# Lecture Notes: Building a Nanobody Interface on an Acyl Carrier Protein

The target is an acyl carrier protein from Sphingomonadales.

Target sequence: MTDIEQRVLALFHELFQDQGIELNADFYDLGGDSNMAVTFGLMLEDEFRIEIPLDLLEEVTSAAGLAAWIADMKGGQCAA

Starting nanobody sequence: EVQLVESGGGLVQAGGSLRLSCVASGITSDRFVIAWYRQPPGNERDWVATIGSGRSGYADSVKGRFTVSRDNAKNTLYLQMNSLEPEDTATYYCWDVYRNIWGQGTLVTVSS

Every structure and every outcome described here is computed by a model; nothing has been measured in a laboratory.

Trial 1. The mutation is Tyr98Thr, in CDR3 of the binder. In the starting design, Tyr98 lies against the target's Leu11 and Met43, and its side chain hydrogen-bonds to Asp46 and to the backbone of Met43. Once Tyr98Thr is introduced, the interaction between this binder and the target is predicted to persist about unaltered, and the baseline stays as it was. Thr98 keeps only a marginal contact, with the target's Glu14. The contacts do not explain why so large a loss costs so little.

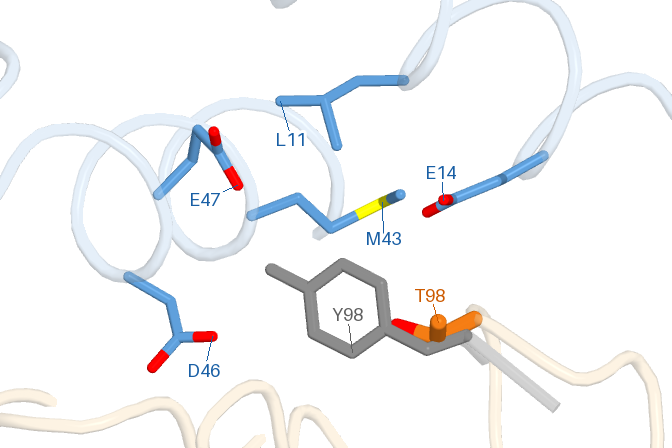
Close-up of Tyr98Thr with target residues Leu11, Glu14, Met43, Asp46 and Glu47; the old side chain is gray, the new one orange and the target's residues blue. Each close-up shows one of several predicted models, with close polar atoms joined by dashes; the discussion ignores those that don't recur across predictions.

Trial 2. The mutation is Val97Pro, next door in CDR3. Val97 rests against the target's Met43, a nonpolar side chain on a helix. According to the prediction, Val97Pro makes the binder better at holding the target, and the new design becomes the baseline. Pro97 touches Thr39 as well as Met43, and the binder's Val33 now also reaches Leu42. The likely reason is the wider nonpolar contact with this helix.

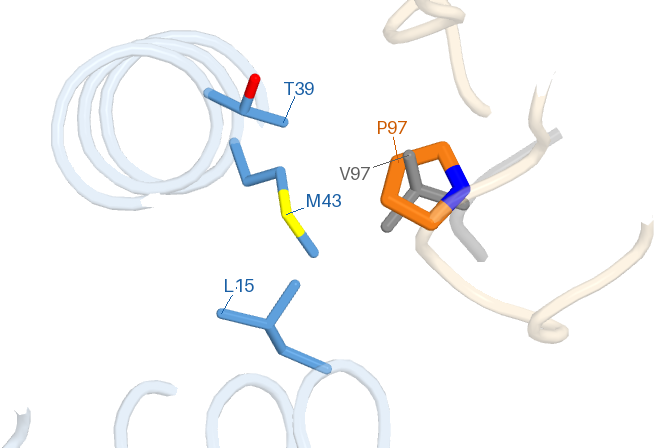
Close-up of Val97Pro with target residues Leu15, Thr39 and Met43.

Trial 3. Two mutations come together: Gly57Ala in CDR2 and Pro97Val in CDR3. Gly57 has only light contact with the target's Val38 and Leu42, while Pro97 lies against Thr39 and Met43. Against the target, the double variant is predicted to perform worse than the baseline, which is kept. Ala57 adds a light touch on Leu54, but Val97 contacts only Met43, and Val33 loses Leu42. Since Pro97Val simply reverses trial 2, it probably accounts for at least part of the loss; what Ala57 does by itself remains open.

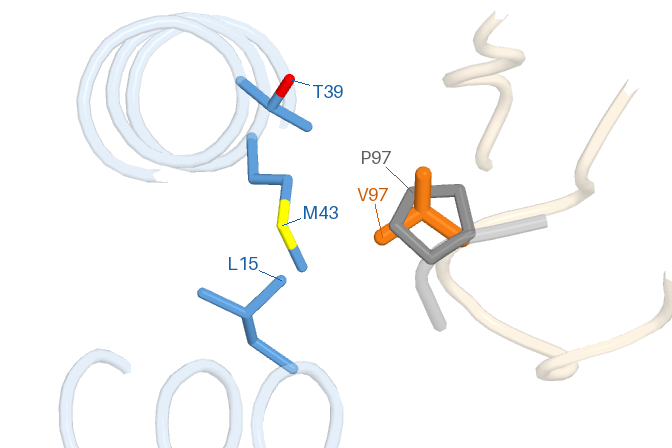
Close-up of Pro97Val with target residues Leu15, Thr39 and Met43.

Trial 4. The mutation is Tyr98Phe, which removes the hydroxyl group and keeps the aromatic ring. In the current baseline, Tyr98 sits against the target's Leu11 and Met43. In the Tyr98Phe variant, recognition of the target is predicted to be poorer than in the baseline, which stands. Phe98 still covers Leu11 and Met43 and now also lies against Asp46, while Val33 loses its contact with Leu42. One plausible reason is that a purely nonpolar ring suits the neighborhood of a charged aspartate less well than tyrosine does.

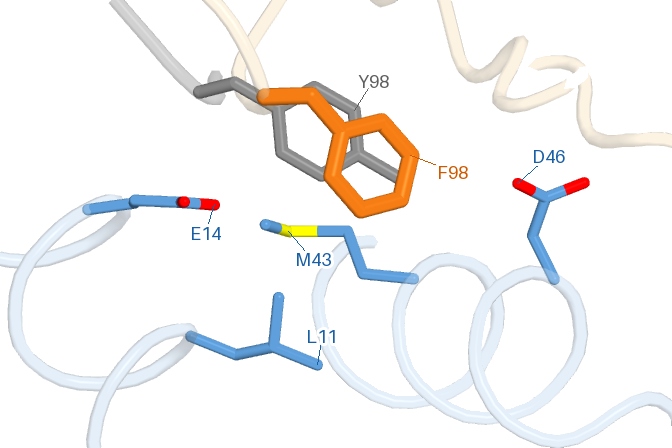
Close-up of Tyr98Phe with target residues Leu11, Glu14, Met43 and Asp46.

Trial 5. The mutation is Tyr98Lys, at the same CDR3 position. It replaces an aromatic residue resting on Leu11 and Met43 with a long, positively charged one, on a target surface that carries several acidic residues. Following Tyr98Lys, the target is expected to be bound worse than by the baseline, so the mutation is dropped. Lys98 lies along Glu14 and forms a salt bridge with Glu47, but its contacts with Leu11 and Met43 are gone. The new charge pairing apparently does not make up for the lost nonpolar contact.

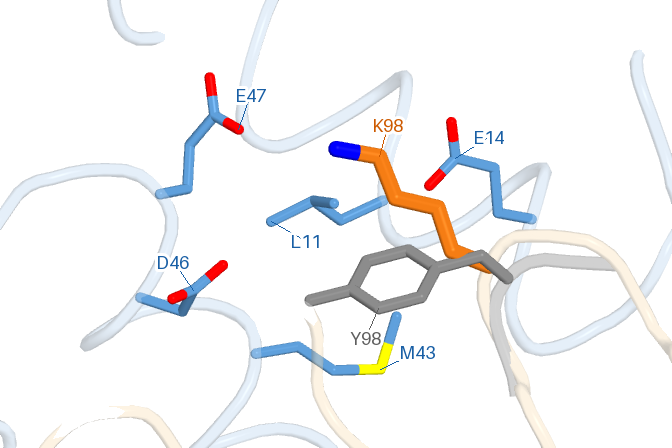
Close-up of Tyr98Lys with target residues Leu11, Glu14, Met43, Asp46 and Glu47.

Trial 6. The mutation is Tyr98Gly, which takes away the whole side chain that covers the target's Leu11 and Met43. Entry — Tyr98Gly, binder against the target: a predicted regression from the baseline, which is retained. Gly98 only grazes Glu14 and Met43. The simplest inference is that, with no side chain here, the nonpolar patch formed by Leu11 and Met43 loses its cover.

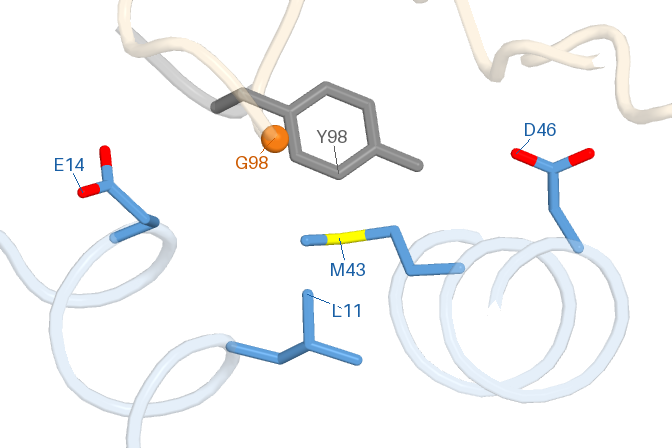
Close-up of Tyr98Gly with target residues Leu11, Glu14, Met43 and Asp46.

Trial 7. The mutation is Thr50Tyr, in CDR2. Thr50 is a small residue that hydrogen-bonds to the target's Thr39 and also rests against Thr39 and Leu42. Once Thr50Tyr is introduced, the interaction between this binder and the target is predicted to weaken greatly, and the baseline does not change. The model no longer settles on a trustworthy placement for Tyr50, so no new contacts can be read. Tyrosine is far bulkier than threonine, and probably too large for this spot.

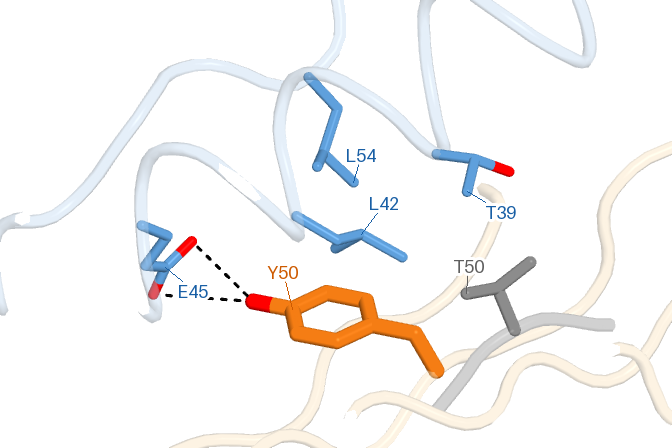
Close-up of Thr50Tyr with target residues Thr39, Leu42, Glu45 and Leu54.

Trial 8. The mutation is Ser53Arg, also in CDR2. Ser53 hydrogen-bonds to the target's Asp46 and lies against it. Arginine is longer and positively charged, and the target offers both Asp46 and the positively charged Arg49 nearby. According to the prediction, Ser53Arg makes the binder better at holding the target, and it is carried forward. Arg53 forms a salt bridge with Asp46 and also rests against Arg49, despite the like charges. The gain plausibly comes from pairing opposite charges at Asp46, which seems to outweigh the crowding of positive charge.

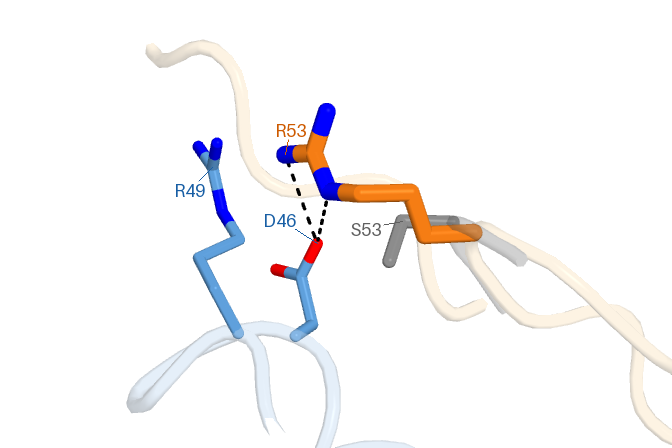
Close-up of Ser53Arg with target residues Asp46 and Arg49.

Trial 9. Two neighboring CDR2 mutations come together: Gly52Leu and Arg53Lys. Gly52 lightly touches the target's Leu42; Arg53 holds the salt bridge to Asp46 and lies against Arg49. Against the target, the double variant is predicted to perform far worse than the baseline, which remains in place. Neither new residue has a placement the model trusts. Lysine keeps the positive charge, so the bulk of Leu52 in place of glycine is a reasonable suspect, but the pair was not separated and neither mutation can be blamed alone.

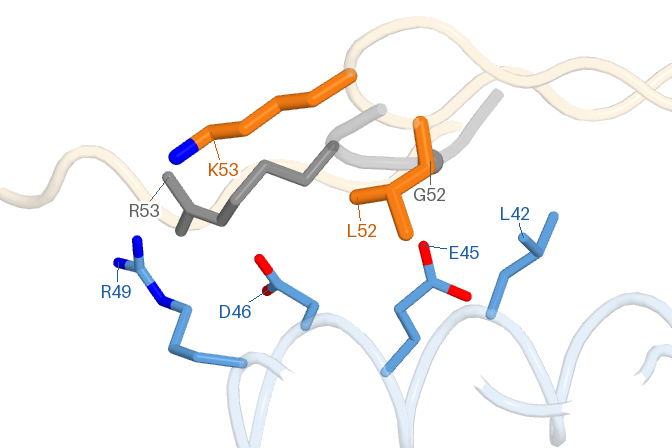
Close-up of Arg53Lys and Gly52Leu with target residues Leu42, Glu45, Asp46 and Arg49.

Trial 10. The mutation is Gly57Ile, toward the end of CDR2. Gly57 has no side chain and makes only slight contact with the target's Val38 and Leu42. In the Gly57Ile variant, recognition of the target is predicted to be improved over the baseline, and the variant takes its place. Ile57 lies against Val38, Leu42 and Leu54, and the binder's Arg55 now also rests on Leu42. The salt bridge between the binder's Asp30 and the target's Arg49 disappears. A nonpolar side chain among three nonpolar target residues is the likely source of the gain.

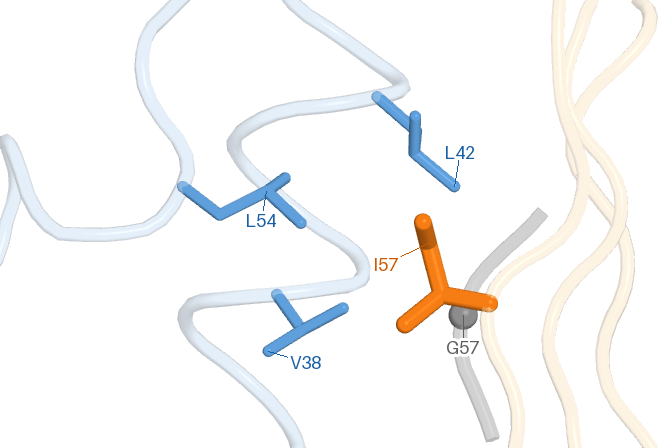
Close-up of Gly57Ile with target residues Val38, Leu42 and Leu54.

Trial 11. Two CDR1 mutations come together: Phe32Ala and Ile34Met. The backbone of Phe32 hydrogen-bonds to the target's Asp46, and its ring lies against the same residue. Ile34 has no lasting contact with the target. Following Phe32Ala and Ile34Met, the target is expected to be bound better than by the baseline, and both are carried forward. Ala32 keeps the backbone hydrogen bond, and Met34, like Ile34, stays clear of the target. Perhaps a nonpolar ring against a charged aspartate was worth little, but the contacts do not show which mutation brings the gain.

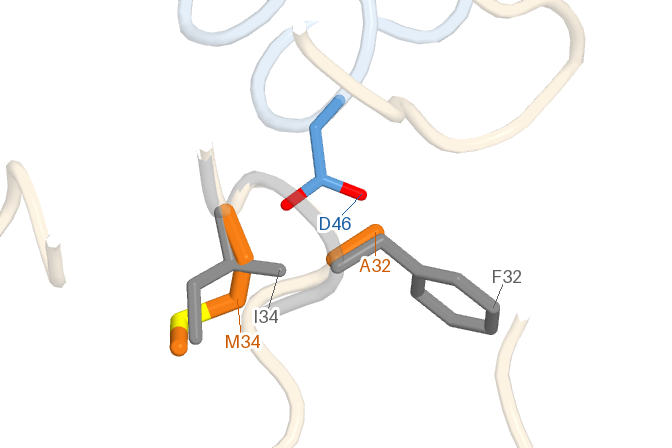
Close-up of Phe32Ala and Ile34Met with target residue Asp46.

Trial 12. The mutation is Arg55His, in CDR2. Arg55 forms salt bridges with the target's Glu45 and Glu51, its side chain hydrogen-bonds to the backbone of Ile52, and it rests against Leu42 and Leu54. Entry — Arg55His, binder against the target: a predicted regression from the baseline, which is kept. His55 retains only the contact with Leu42. Histidine is shorter and at most partly charged near neutral pH, so it is probably a poor stand-in between two glutamates.

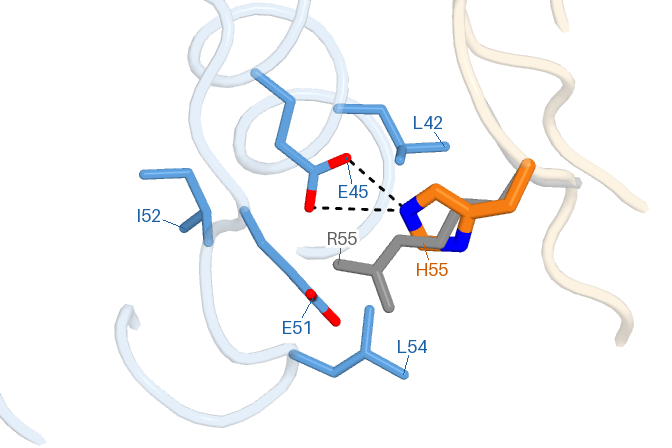
Close-up of Arg55His with target residues Leu42, Glu45, Glu51, Ile52 and Leu54.

Trial 13. The mutation is Arg55Asn, at the same position and with the same contacts at stake: Glu45, Glu51, the backbone of Ile52, Leu42 and Leu54. Asparagine is polar but short and uncharged. Once Arg55Asn is introduced, the interaction between this binder and the target is predicted to weaken, and the baseline holds. Asn55 makes only faint contact with Leu42 and Glu45. Polarity without charge or reach does not seem to be enough here.

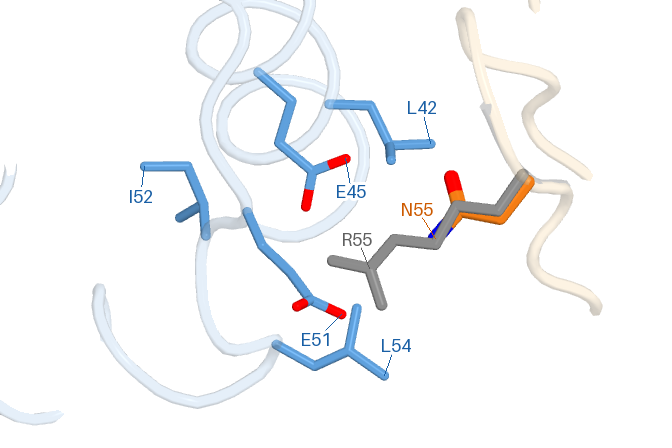
Close-up of Arg55Asn with target residues Leu42, Glu45, Glu51, Ile52 and Leu54.

Trial 14. Two mutations come together: Val33Leu in CDR1 and Tyr98Leu in CDR3. Val33 lies against the target's Leu42 and Met43. Tyr98 covers Leu11 and Met43 and, in this baseline, hydrogen-bonds to Asp46. According to the prediction, the pair makes the binder much worse at holding the target, and neither is kept. The model finds no reliable placement for either leucine. Leu98 can offer neither an aromatic ring nor a hydroxyl group, which may contribute, but the share of each mutation is unknown.

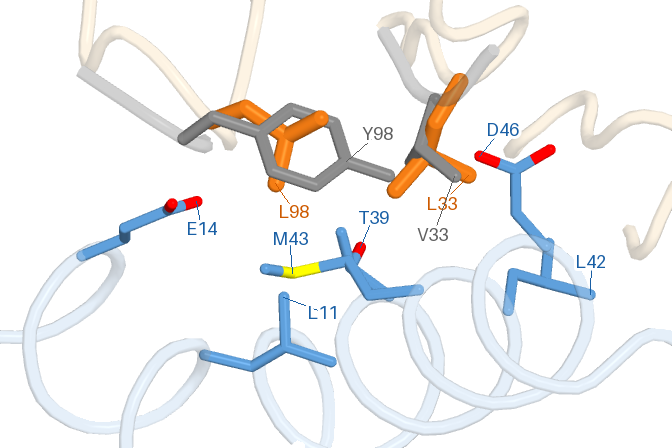
Close-up of Tyr98Leu and Val33Leu with target residues Leu11, Glu14, Thr39, Leu42, Met43 and Asp46.

Trial 15. The mutation is Arg55Leu, which returns to the CDR2 arginine held by Glu45, Glu51 and the backbone of Ile52. Leucine could still meet the nonpolar Leu42 and Leu54. Against the target, the Arg55Leu variant is predicted to perform far worse than the baseline, which stays. Leu55 touches Leu42 alone. A nonpolar side chain cannot pair with the two glutamates, and that is the likely cost.

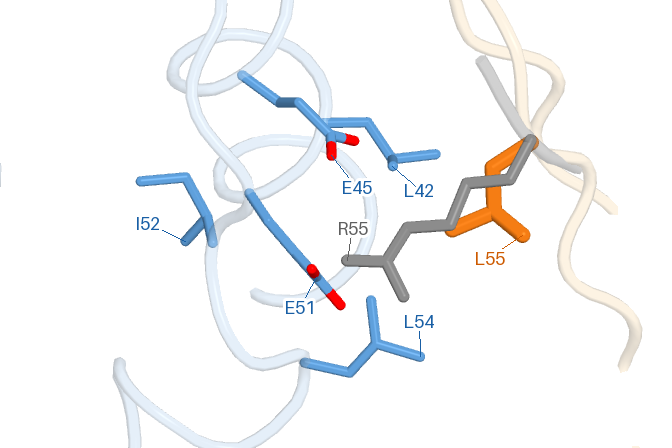
Close-up of Arg55Leu with target residues Leu42, Glu45, Glu51, Ile52 and Leu54.

Trial 16. Two mutations come together: Ile57Leu in CDR2 and Asn100Tyr in CDR3. Ile57 rests against the target's Val38 and Leu54, and Asn100 against Gln17. In the double variant, recognition of the target is predicted to be far poorer than in the baseline, which is unchanged. Yet Leu57 touches Val38, Leu42 and Leu54, and Tyr100 still lies against Gln17. The contacts do not explain the size of this loss, nor which mutation causes it.

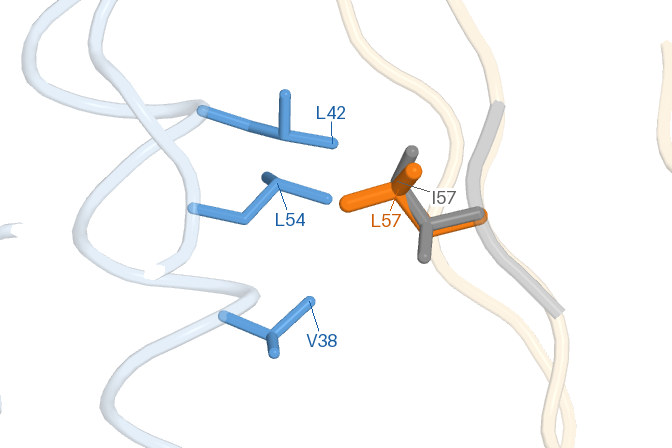
Close-up of Ile57Leu with target residues Val38, Leu42 and Leu54.

Trial 17. The mutation is Thr50Val, in CDR2. Valine is close to threonine in size but lacks the hydroxyl group, and Thr50 both hydrogen-bonds to the target's Thr39 and rests against Thr39 and Leu42. Following Thr50Val, the target is expected to be bound far worse than by the baseline, which is retained. Val50 still lies against Thr39 and Leu42, so what is missing is the hydrogen bond. Its loss is the likely reason.

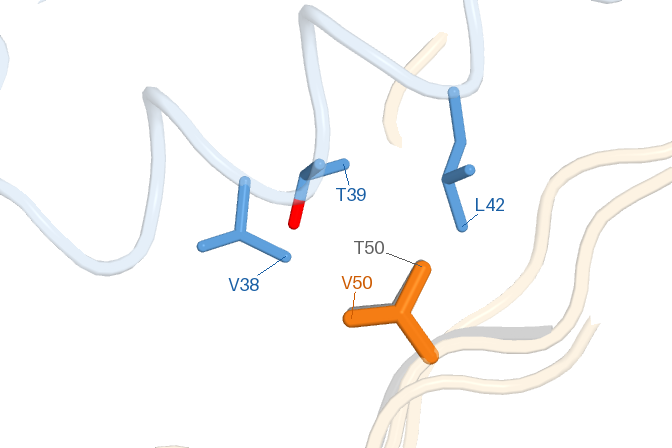
Close-up of Thr50Val with target residues Val38, Thr39 and Leu42.

Trial 18. The mutation is Tyr98Phe, tried once before but now in a baseline where Tyr98 hydrogen-bonds to Asp46 as well as covering Leu11 and Met43. Entry — Tyr98Phe, binder against the target: a predicted regression from the baseline, which stays as it was. Phe98 lies against Leu11, Met43 and Asp46. Around it, the binder's Arg31 exchanges its salt bridge with Glu14 for ones with Asp46 and Glu47, and Val33 also comes to rest on Asp46. The missing hydroxyl group, and with it the hydrogen bond, probably matters more than these gains.

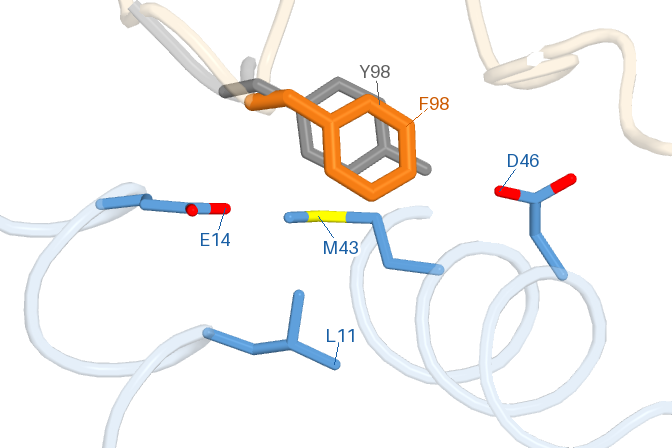
Close-up of Tyr98Phe with target residues Leu11, Glu14, Met43 and Asp46.

The overall best is the design reached in trial 11, which carries Phe32Ala, Ile34Met, Ser53Arg, Gly57Ile and Val97Pro. It is predicted to bind far better than the starting design.

Final nanobody sequence: EVQLVESGGGLVQAGGSLRLSCVASGITSDRAVMAWYRQPPGNERDWVATIGRGRSIYADSVKGRFTVSRDNAKNTLYLQMNSLEPEDTATYYCWDPYRNIWGQGTLVTVSS

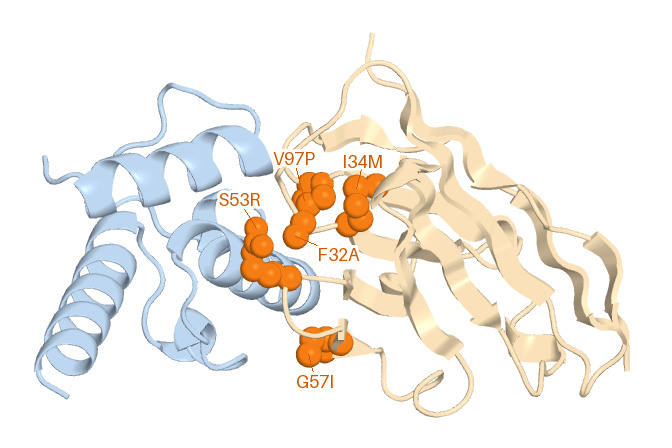
The whole final complex, with the target in pale blue, the binder in pale orange and the side chains that differ from the start as orange spheres.

What does this target want from a binder? The predictions favor a surface that matches nonpolar residues to the target's nonpolar patches and positive charge to its acidic ones. At position 55, they favor arginine, which meets Glu45 and Glu51; histidine, asparagine and leucine all lose ground. At 53, arginine facing Asp46 is preferred to serine, while lysine was tried only alongside Leu52 and remains unjudged. At 50, the predictions favor a small side chain with a hydroxyl group, against Thr39 and Leu42: valine lacks the hydroxyl, and tyrosine is probably too big.

At 57, isoleucine beside Val38 and Leu54 is favored over glycine; leucine was tested only with Tyr100, so its own effect is unclear. At 97, proline against Thr39 and Met43 is favored over valine. At 98, with Pro97 in place, tyrosine is favored over phenylalanine, lysine and glycine, which suggests that both ring and hydroxyl count. Threonine matched it beside Val97, so this preference may depend on the neighboring residue. At 32, a backbone hydrogen bond to Asp46 survives the change to alanine, so a large ring does not appear necessary, though Met34 arrived at the same time.

The predictions advise against giving up the charge at 55, the hydroxyl at 50 or the tyrosine at 98 in the final design. They also urge caution with added bulk in CDR2: Tyr50 fares badly, and so does the pair containing Leu52, yet Ile57 helps. What matters is whether the target has a matching surface at that exact position.